An antibody Fv against the bacterial DUF7684 domain-containing protein

The binder covers a mixed surface on the target: an acidic helix on one side, a greasy patch of strand and helix in the middle, and polar loops around the rim. The target is the DUF7684 domain-containing protein, and the binder is an antibody Fv whose two chains, VH and VL, share the work.

Target sequence: MQLLVPSVLTHYGAPYLGVRPIQMSYAQKVIIHSKSGANNTLEALVEQFISDGVRFVAVAGKDCALIEDIIDEIVVGDGSDNTRFILTSSHPGESLEEVIQFVRIVTQGTGEPQLVEL

Starting Fv, the first template: VH: QVQLVQSGAEVKKPGSSVKVSCKASGGTSDLDEVGWVRQAPGQGLEWVGSVYPIIDLINYARKFQGRVTITADKSSNIAYMELTSLRFEDTAVYYCARSLFNNGLDSTNRKHRGFAVWGQGTTVTVSS VL: QSALTQPPSASGSPGQSVTISCTGTYNDFLKRYPVSWYQQHAGKVPKLMIFEVSKRPSGVPDRFSGSKSGNTASLTVSGLQAEDEADYYCSSLGEHGLSRVFGGGTKLTVL

Predicted starting complex, target first:
């Protein structure tokens, strides 16, 4: 298939728009770097992480501990689905570079971490 | 009634390996995390690592990274923990313990759940 | 050294209440992560008494209660009975929320 899909995201694995949407899968390990704190897009983002098979999410930056808690709550949902799980961590006071190095050695999931900004 | 039955006691030499099994029986559909927790003589409890068999996710304590392998066979309801390069300080009782997926109470994250079901323990003695 | 500090011992007479503390030693783990408590009688396997700070599994008497304030968690055993004599361990998540950690344990003696 030779379809081109323009991206609406500018970071790792940015999706494209084209003749029809193609689903860009998130990496198994994701770093959320929060510049502005939690916002109302987080639920849709986390549901996409679950759908894509994301195994690990580290949260850095503004309100990272709160954002981790919110992610954990979304993953649990109503508690009825035992296939839903993402291992999470939060990194208050750590630089993005420190978090990237931490996630590179995490064995829950494979491949390079993908950065997602909030 | 859910039970966890572990393999029998082992006596090992330093530098060798041990593999402990943990079989779940009786109403196993609510079981989740398999945690391995050890207790050296006269000491407290120490987490070694866990597996979440439904999603094939494994997590090890940093102290054991590189020496431990935890696996689970969902079809048989048997989990295993293998510890290599054994040292004298690895002498301990090794427990498998499991959380419940649906414990009848509100819960926000699987990793926040406690170990509700415990095996009888497997004594591993590392001796020359 | 354990990341969670408990007193090594505690005691009380039948009918009294005893509180066992659990405090983050080098960290704020208990500010961020919930705590569980385990009871272990001598020669027996541990038993989950409290999870998620204050929740009791089915079959655990309501005289066992848990609470948390800041970086310190507490297990309270009221109406103390002889069978409560055991070791008690707190547990929570470690650095970054990835590992499970246990306190060093508290030996509860019923006088």
């Amino acid at each position: 298939m030779q379809l081109l899909v323009p991206s609406v995201l500018t970071h790792y694995g940015a999706p494209y728009l084209g003749v029809r949407p193609i689903q860009m899968s998130y990496a198994q390990k994701v770093i959320i770097h929060s510049k502005s704190g939690a916002n109302n897009t987080l639920e849709a983002l986390v549901e996409q992480f679950i759908s894509d098979g994301v195994r690990f999410v580290a949260v850095a930056g503004k309100d990272c501990a709160l954002i981790e808690d919110i992610i954990d709550e979304i993953v649990v949902g109503d508690g009825s689905d035992n296939t839903r799980f993402i291992l999470t961590s939060s990194h208050p006071g750590e630089s993005l570079e420190e978090v990237i190095q931490f996630v590179r050695i995490v064995t829950q999931g494979t491949g390079e971490p993908q950065l997602v900004e909030l | 009634q859910v039970q966890l039955v572990q393999s029998g006691a082992e006596v090992k030499k330093p530098g060798s390996s041990v593999k402990v099994s943990c079989k779940a029986s009786g109403g196993t559909s609510d079981l989740d995390e398999v945690g391995w927790v050890r207790q050296a003589p006269g000491q407290g409890l120490e987490w070694v690592g866990s597996v979440y068999p439904i999603i094939d996710l494994i997590n090890y304590a940093r102290k054991f990274q590189g020496r431990v392998t935890i696996t689970a066979d969902k079809s048989s309801n048997i989990a295993y923990m293998e510890l290599t390069s054994l040292r004298f300080e690895d002498t301990a009782v090794y427990y498998c313990a499991r959380s419940l997926f649906n414990n009848g109470l509100d819960s926000t994250n699987r990793k926040h759940r406690g170990f509700a079901v415990w095996g009888q323990g497997t004594t591993v003695t590392v001796s020359s | 050294q354990s990341a969670l500090t408990q007193p090594p011992s505690a005691s009380g007479s039948p009918g009294q209440s005893v509180t066992i503390s659990c405090t983050g030693t080098y960290n704020d783990f208990l500010k961020r992560y919930p705590v569980s408590w385990y009871q272990q009688h001598a020669g027996k396997v541990p038993k989950l008494m409290i999870f998620e700070v204050s929740k009791r599994p089915s079959g655990v008497p309501d005289r066992f209660s848990g609470s948390k304030s800041g970086n310190t968690a507490s297990l309270t055993v009221s109406g103390l009975q002889a069978e409560d004599e055991a070791d008690y361990y707190c547990s929570s998540l470690g650095e970054h929320g990835l590992s499970r950690v246990f306190g060093g344990g508290t030996k509860l003696t019923v006088l």

Residues are numbered sequentially along each chain. Structures and outcomes alike are computed, the outcomes being judged from modelled complexes; nothing here is measured, and whether any of these designs really binds is unknown.

In the starting model, VH I54, I55 and L57 lie against target F85, and L57 also reaches L87. VH F101 covers the loop from G79 to N82. VH K111 forms a salt bridge with target E68, and VH N109 hydrogen-bonds to D72. On the other chain, VL R32 hydrogen-bonds to target S90, VL H96 to H91 and E94, and VL L98 fills the greasy patch formed by F56, L87 and F102.

The first variant carries two VL replacements, R32N and L98F. Swapping in this pair is predicted to leave the Fv a much weaker binder of the target, so the template stays. R32 hydrogen-bonds to target S90 and L98 packs against F56, L87, S89 and F102; the variant's model gives no reliable placement for either new side chain. Asparagine is shorter and uncharged, which may cost reach towards S90, but the two effects cannot be separated.

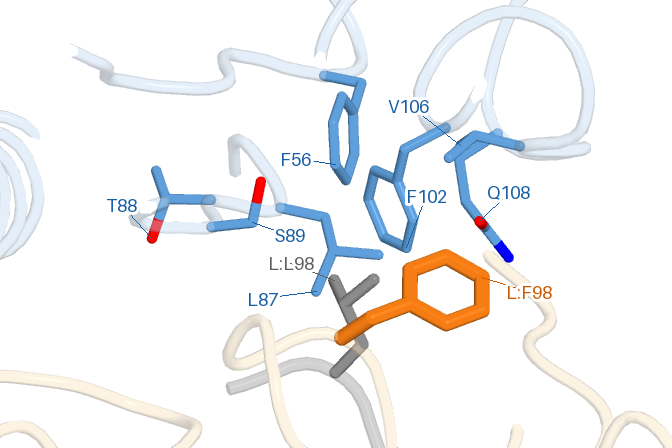
VL L98F, with the old side chain gray, the new one orange and target residues including F56, L87 and F102 blue. Throughout, dashed lines are the polar contacts of just the one model drawn; the text goes by what most predictions agree on, which may be fewer bonds.

Next come VH N109Q, VH R110K and VL H96D together. The combined substitution is predicted to reduce affinity for the target by a large margin, and the template is kept. Before the change, N109 bonds to target D72, R110 to the backbone of N82 and R84, and H96 to H91 and E94. None of the replacements can be placed with confidence. A likely contributor is H96D, which sets a negative charge near acidic E94.

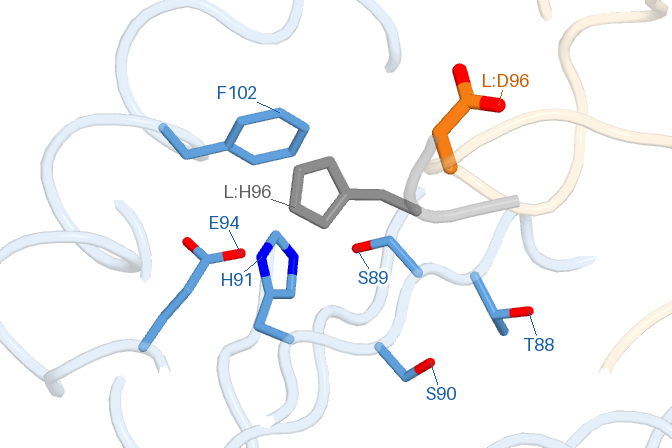
VL H96D laid onto the earlier design's pose, near target H91, E94 and F102.

The next variant combines VH I54M, VH T108R and VL Y33L. Its complex with the target is predicted to bind less tightly than the template, which is retained. I54 packs on target N82 and T83, while T108 and VL Y33 only graze the acidic helix. The new contacts are not resolved. Arginine is much larger than threonine, so crowding at position 108 is one possible cause among three.

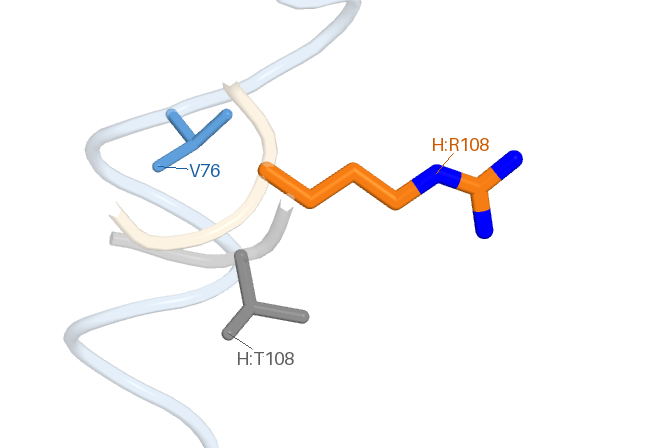
VH T108R beside target V76.

VH F101Y is then paired with VL Y33E. The pair is predicted to be strongly unfavorable for binding, and the template does not change. F101 packs across target G79, S80, D81 and N82, and Y33 sits at the edge of E68 and S90. The model cannot settle either new residue. Glutamate near target E68 probably invites charge repulsion, though F101Y may also contribute.

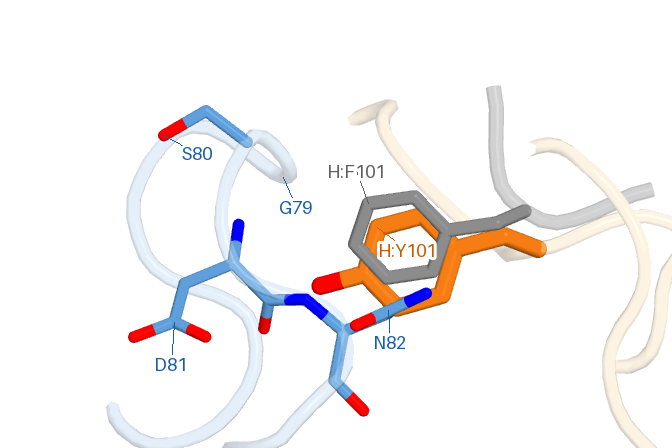
VH F101Y over target G79, S80, D81 and N82.

Three replacements follow: VH S107Y, VL R32K and VL Y33W. In this variant the interaction with the target is predicted to be weakened, and the template stands. S107 lies near target V76, R32 bonds to S90 and packs on P92, and Y33 skirts E68 and S90. No dependable contacts replace these. R32K keeps the positive charge, so charge alone does not explain the loss; added bulk at S107 or Y33 may matter.

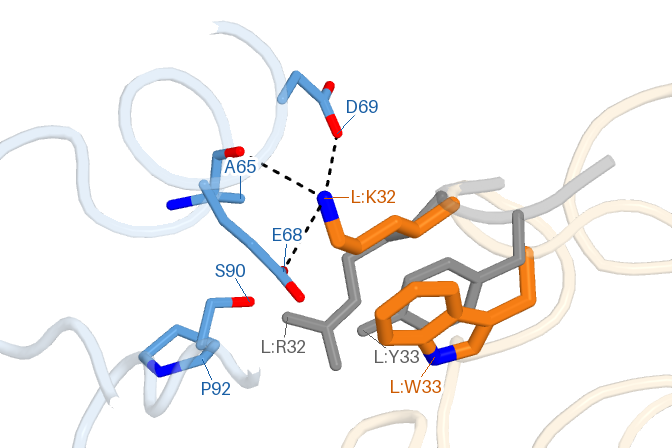
VL R32K and Y33W near target A65, E68, D69, S90 and P92.

VH T108H is tested by itself. Swapping it in is predicted to leave the Fv a weaker binder of the target, so the template is unchanged. Threonine lightly touches target D72, E73 and V76, and the histidine has no trustworthy position. Its larger ring may simply be hard to fit here.

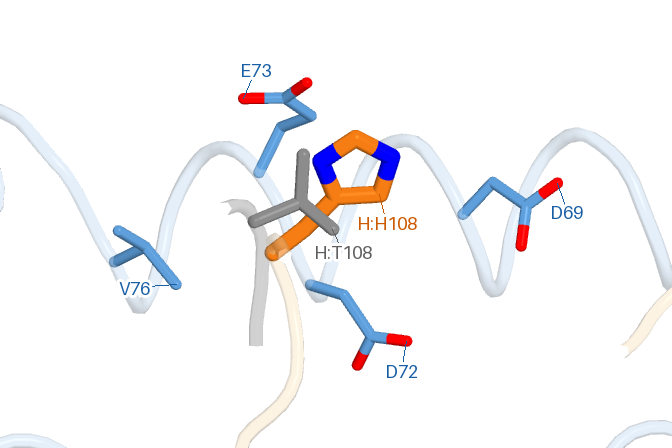
VH T108H facing target D69, D72, E73 and V76.

VH N109M is also a single replacement. The substitution is predicted to reduce affinity for the target, and the template remains. N109 hydrogen-bonds to target D72 and packs on it; the model does not fix where methionine goes. Methionine lacks the amide that asparagine offers an acidic partner, which plausibly accounts for the loss.

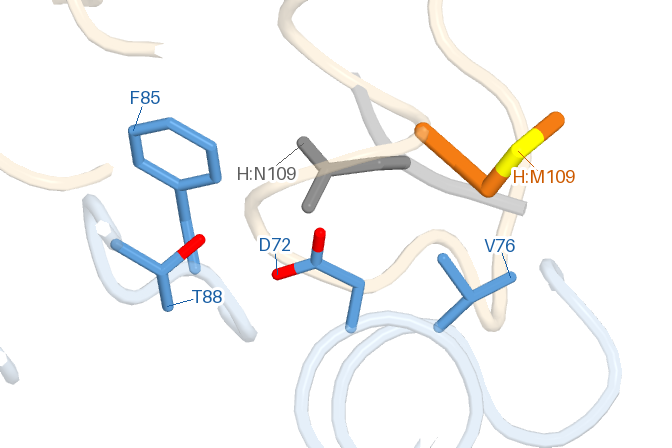
VH N109M laid onto the earlier design's pose, near target D72, V76, F85 and T88.

VH T108L and VL H96W are tried together. The complex between the target and this variant is predicted to bind far less tightly than the template, which is kept. The light touch of T108 on the acidic helix and the bonds from H96 to target H91 and E94 have no clear successors. Tryptophan is bulkier and cannot carry the positive charge available to histidine, a possible handicap beside E94, but T108L shares the uncertainty.

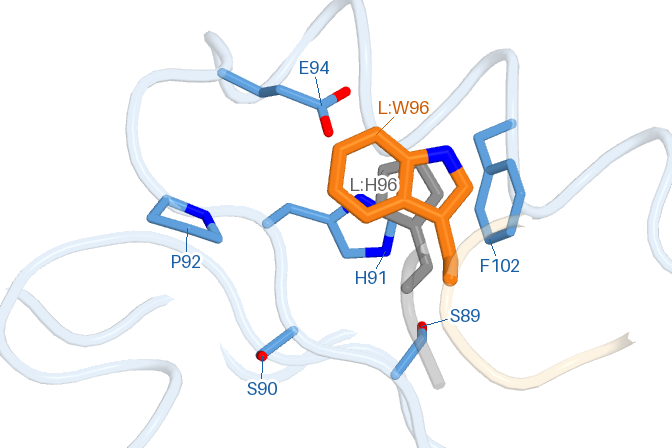
VL H96W among target S90, H91, P92, E94 and F102.

VL L98V stands alone. It is predicted to be highly favorable for binding, and the variant becomes the new template. Valine still packs on target F56, L87, S89 and F102, just as leucine does. Elsewhere, VH Y52 gains L87, VH I55 gains R55 and VH Q65 gains I105, while VH I54 gives up N82 and T83 and I55 gives up T83. A small nonpolar side chain evidently suits the patch in the model, but these contacts do not explain so large a gain.

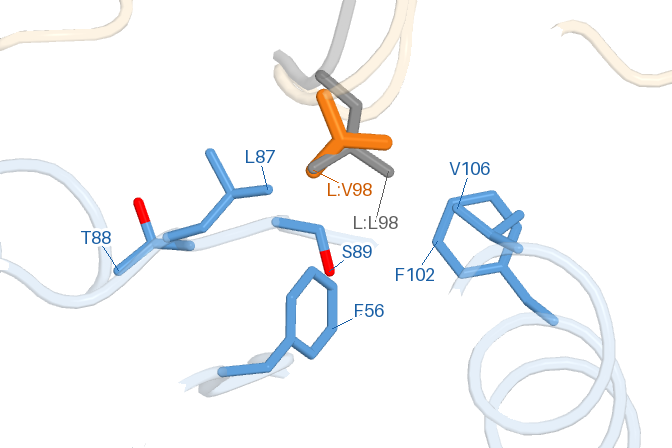
VL L98V against target F56, L87, S89, F102 and V106.

On this new template, VH I54S and VH R110F are introduced together. In the variant the interaction with the target is predicted to be greatly weakened, and the template is not replaced. I54 now packs on target F85, and R110 packs there too while bonding to the backbone of N82. Neither replacement is confidently placed. Serine offers little nonpolar surface to F85 and phenylalanine cannot make R110's hydrogen bond, so either could contribute.

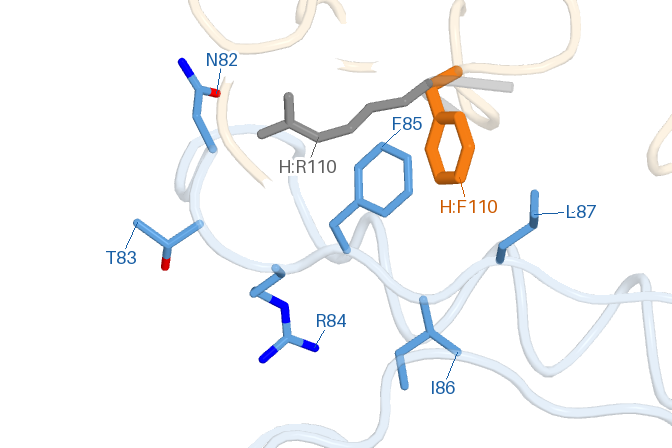
VH R110F near target N82, R84, F85 and L87.

VH H112R is a single change. Swapping it in is predicted to leave the Fv a weaker binder of the target, and the template holds. Neither histidine nor arginine makes a steady contact with the target, and VH I58 even gains packing on Q108. The contacts do not explain the loss.

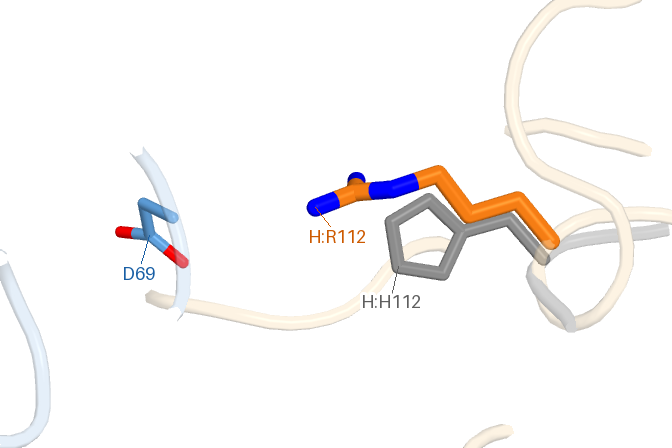
VH H112R, with target D69 nearby.

VH I55L, VH L57I and VL Y33K make up the next variant. The combined substitution is predicted to reduce affinity for the target sharply, so the template is retained. I55 packs on target R55 and F85 and its backbone bonds to R55; L57 packs on F56, L87 and T107; Y33 bonds to E68. The variant has no settled interface. The two VH swaps keep the side chains nonpolar, so any fault there may lie in shape rather than polarity.

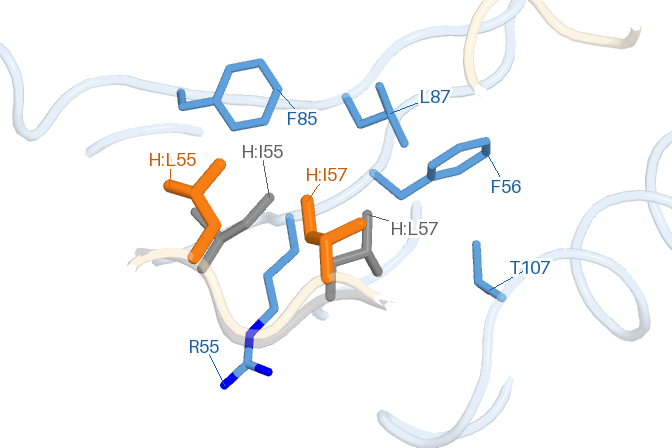
VH L57I and I55L laid onto the earlier design's pose, near target R55, F56, F85, L87 and T107.

VH L31A and VH S99T are now combined with VL V98L, which restores the original leucine. The complex of this variant with the target is predicted to bind more tightly than the template, and it takes over that role. A31 packs on target F85, where L31 has no steady contact; T99, like S99, touches nothing. L98 keeps all four of V98's partners. VH I54 gains R55, I55 gains Q28 but loses F85, and L57 gains V106, while Q65 loses I105. The smaller alanine may allow a closer fit at F85, but the gain belongs to the set.

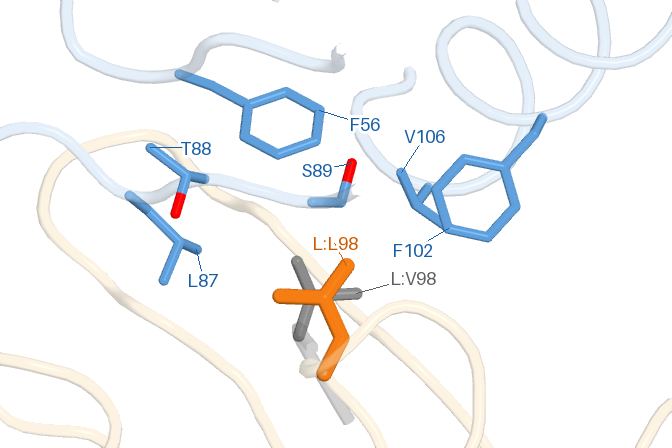
VL V98L against target F56, L87, S89, F102 and V106.

VH T28V and VH G114D come next. Together they are predicted to be favorable for binding, and the variant becomes the template. Neither position touches the target before or after. The visible changes lie elsewhere: VH K111 adds a salt bridge with D72 while giving up packing on L87, and VL Y33 hydrogen-bonds to E68. The extra charge pairing could help, but how these distant replacements bring it about is not shown.

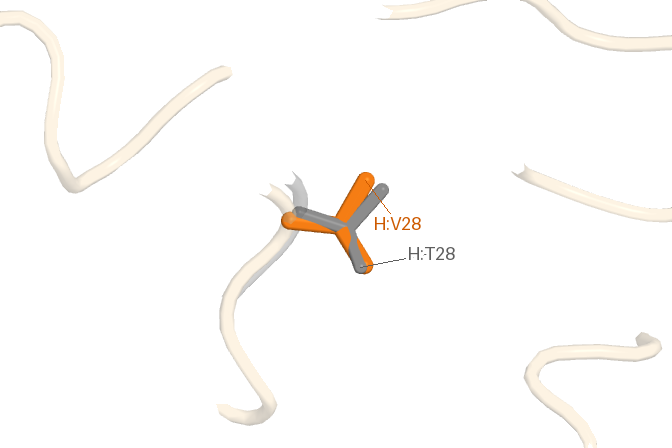
VH T28V, with no target residue close enough to be drawn.

VH S107T is tried alone. In this variant the interaction with the target is predicted to be preserved, with no clear change, and the template keeps its serine. S107 packs on target G79 and T107 does not; VH I58 also loses its packing on Q108. These small losses seem to carry little weight in the prediction.

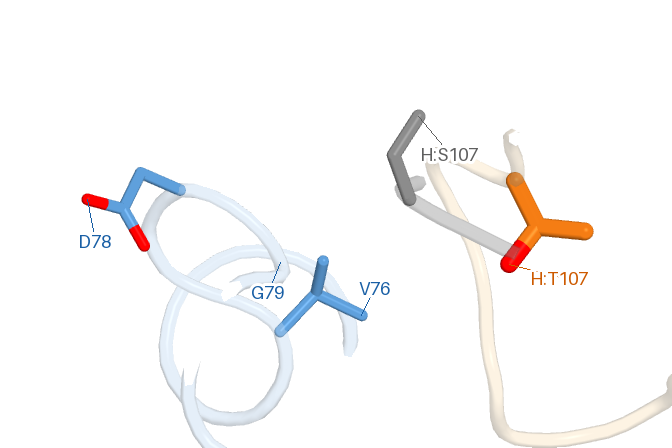
VH S107T near target V76, D78 and G79.

The best design overall is therefore the variant with VH T28V and G114D added to L31A and S99T, and with leucine at VL 98. It is predicted to bind far more strongly than the starting Fv.

Final sequence: VH: QVQLVQSGAEVKKPGSSVKVSCKASGGVSDADEVGWVRQAPGQGLEWVGSVYPIIDLINYARKFQGRVTITADKSSNIAYMELTSLRFEDTAVYYCARTLFNNGLDSTNRKHRDFAVWGQGTTVTVSS VL: QSALTQPPSASGSPGQSVTISCTGTYNDFLKRYPVSWYQQHAGKVPKLMIFEVSKRPSGVPDRFSGSKSGNTASLTVSGLQAEDEADYYCSSLGEHGLSRVFGGGTKLTVL

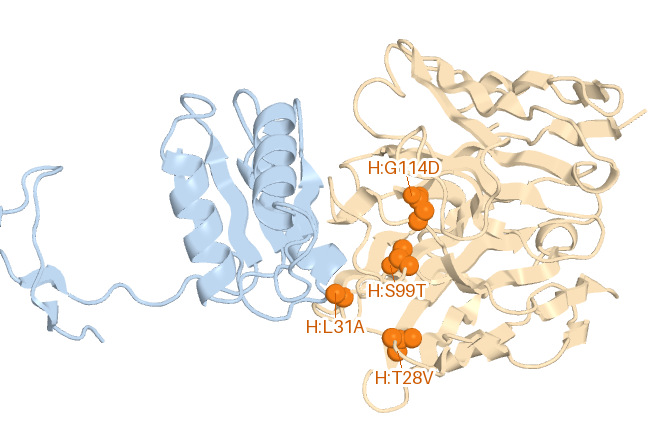
The whole final complex, with the target pale blue, the binder pale orange and the side chains that differ from the start shown as orange spheres.

The predictions favor a binder that matches this target's two characters. For the greasy patch, they favor nonpolar side chains at VH I54, I55 and L57, which together meet target R55, F56, F85, L87 and V106. At VL 98, both leucine and valine serve; phenylalanine fails only alongside R32N, so its own effect is unknown. Alanine at VH 31 is a reasonable choice beside F85, though its benefit is not isolated.

For the acidic helix, they favor positive charge: VH K111 pairs with target E68 and D72, and VL R32 with E68 and D69. Every variant that changes VL R32 loses, but always with other replacements present. The same caution covers VL Y33, which bonds to E68, and VL H96, which bonds to H91 and E94; keeping all three is the safer course, and acidic residues facing E68 or E94 are best avoided.

The firmest warnings come from single replacements: T108H, N109M and H112R in VH are each predicted to weaken binding. Threonine at 108 is best kept, since larger side chains lose there each time, and asparagine at 109 is preferred to methionine. VH 107 tolerates serine or threonine. Finally, residues that never touch the target still deserve attention, because H112R loses and the T28V and G114D pair gains without direct contact.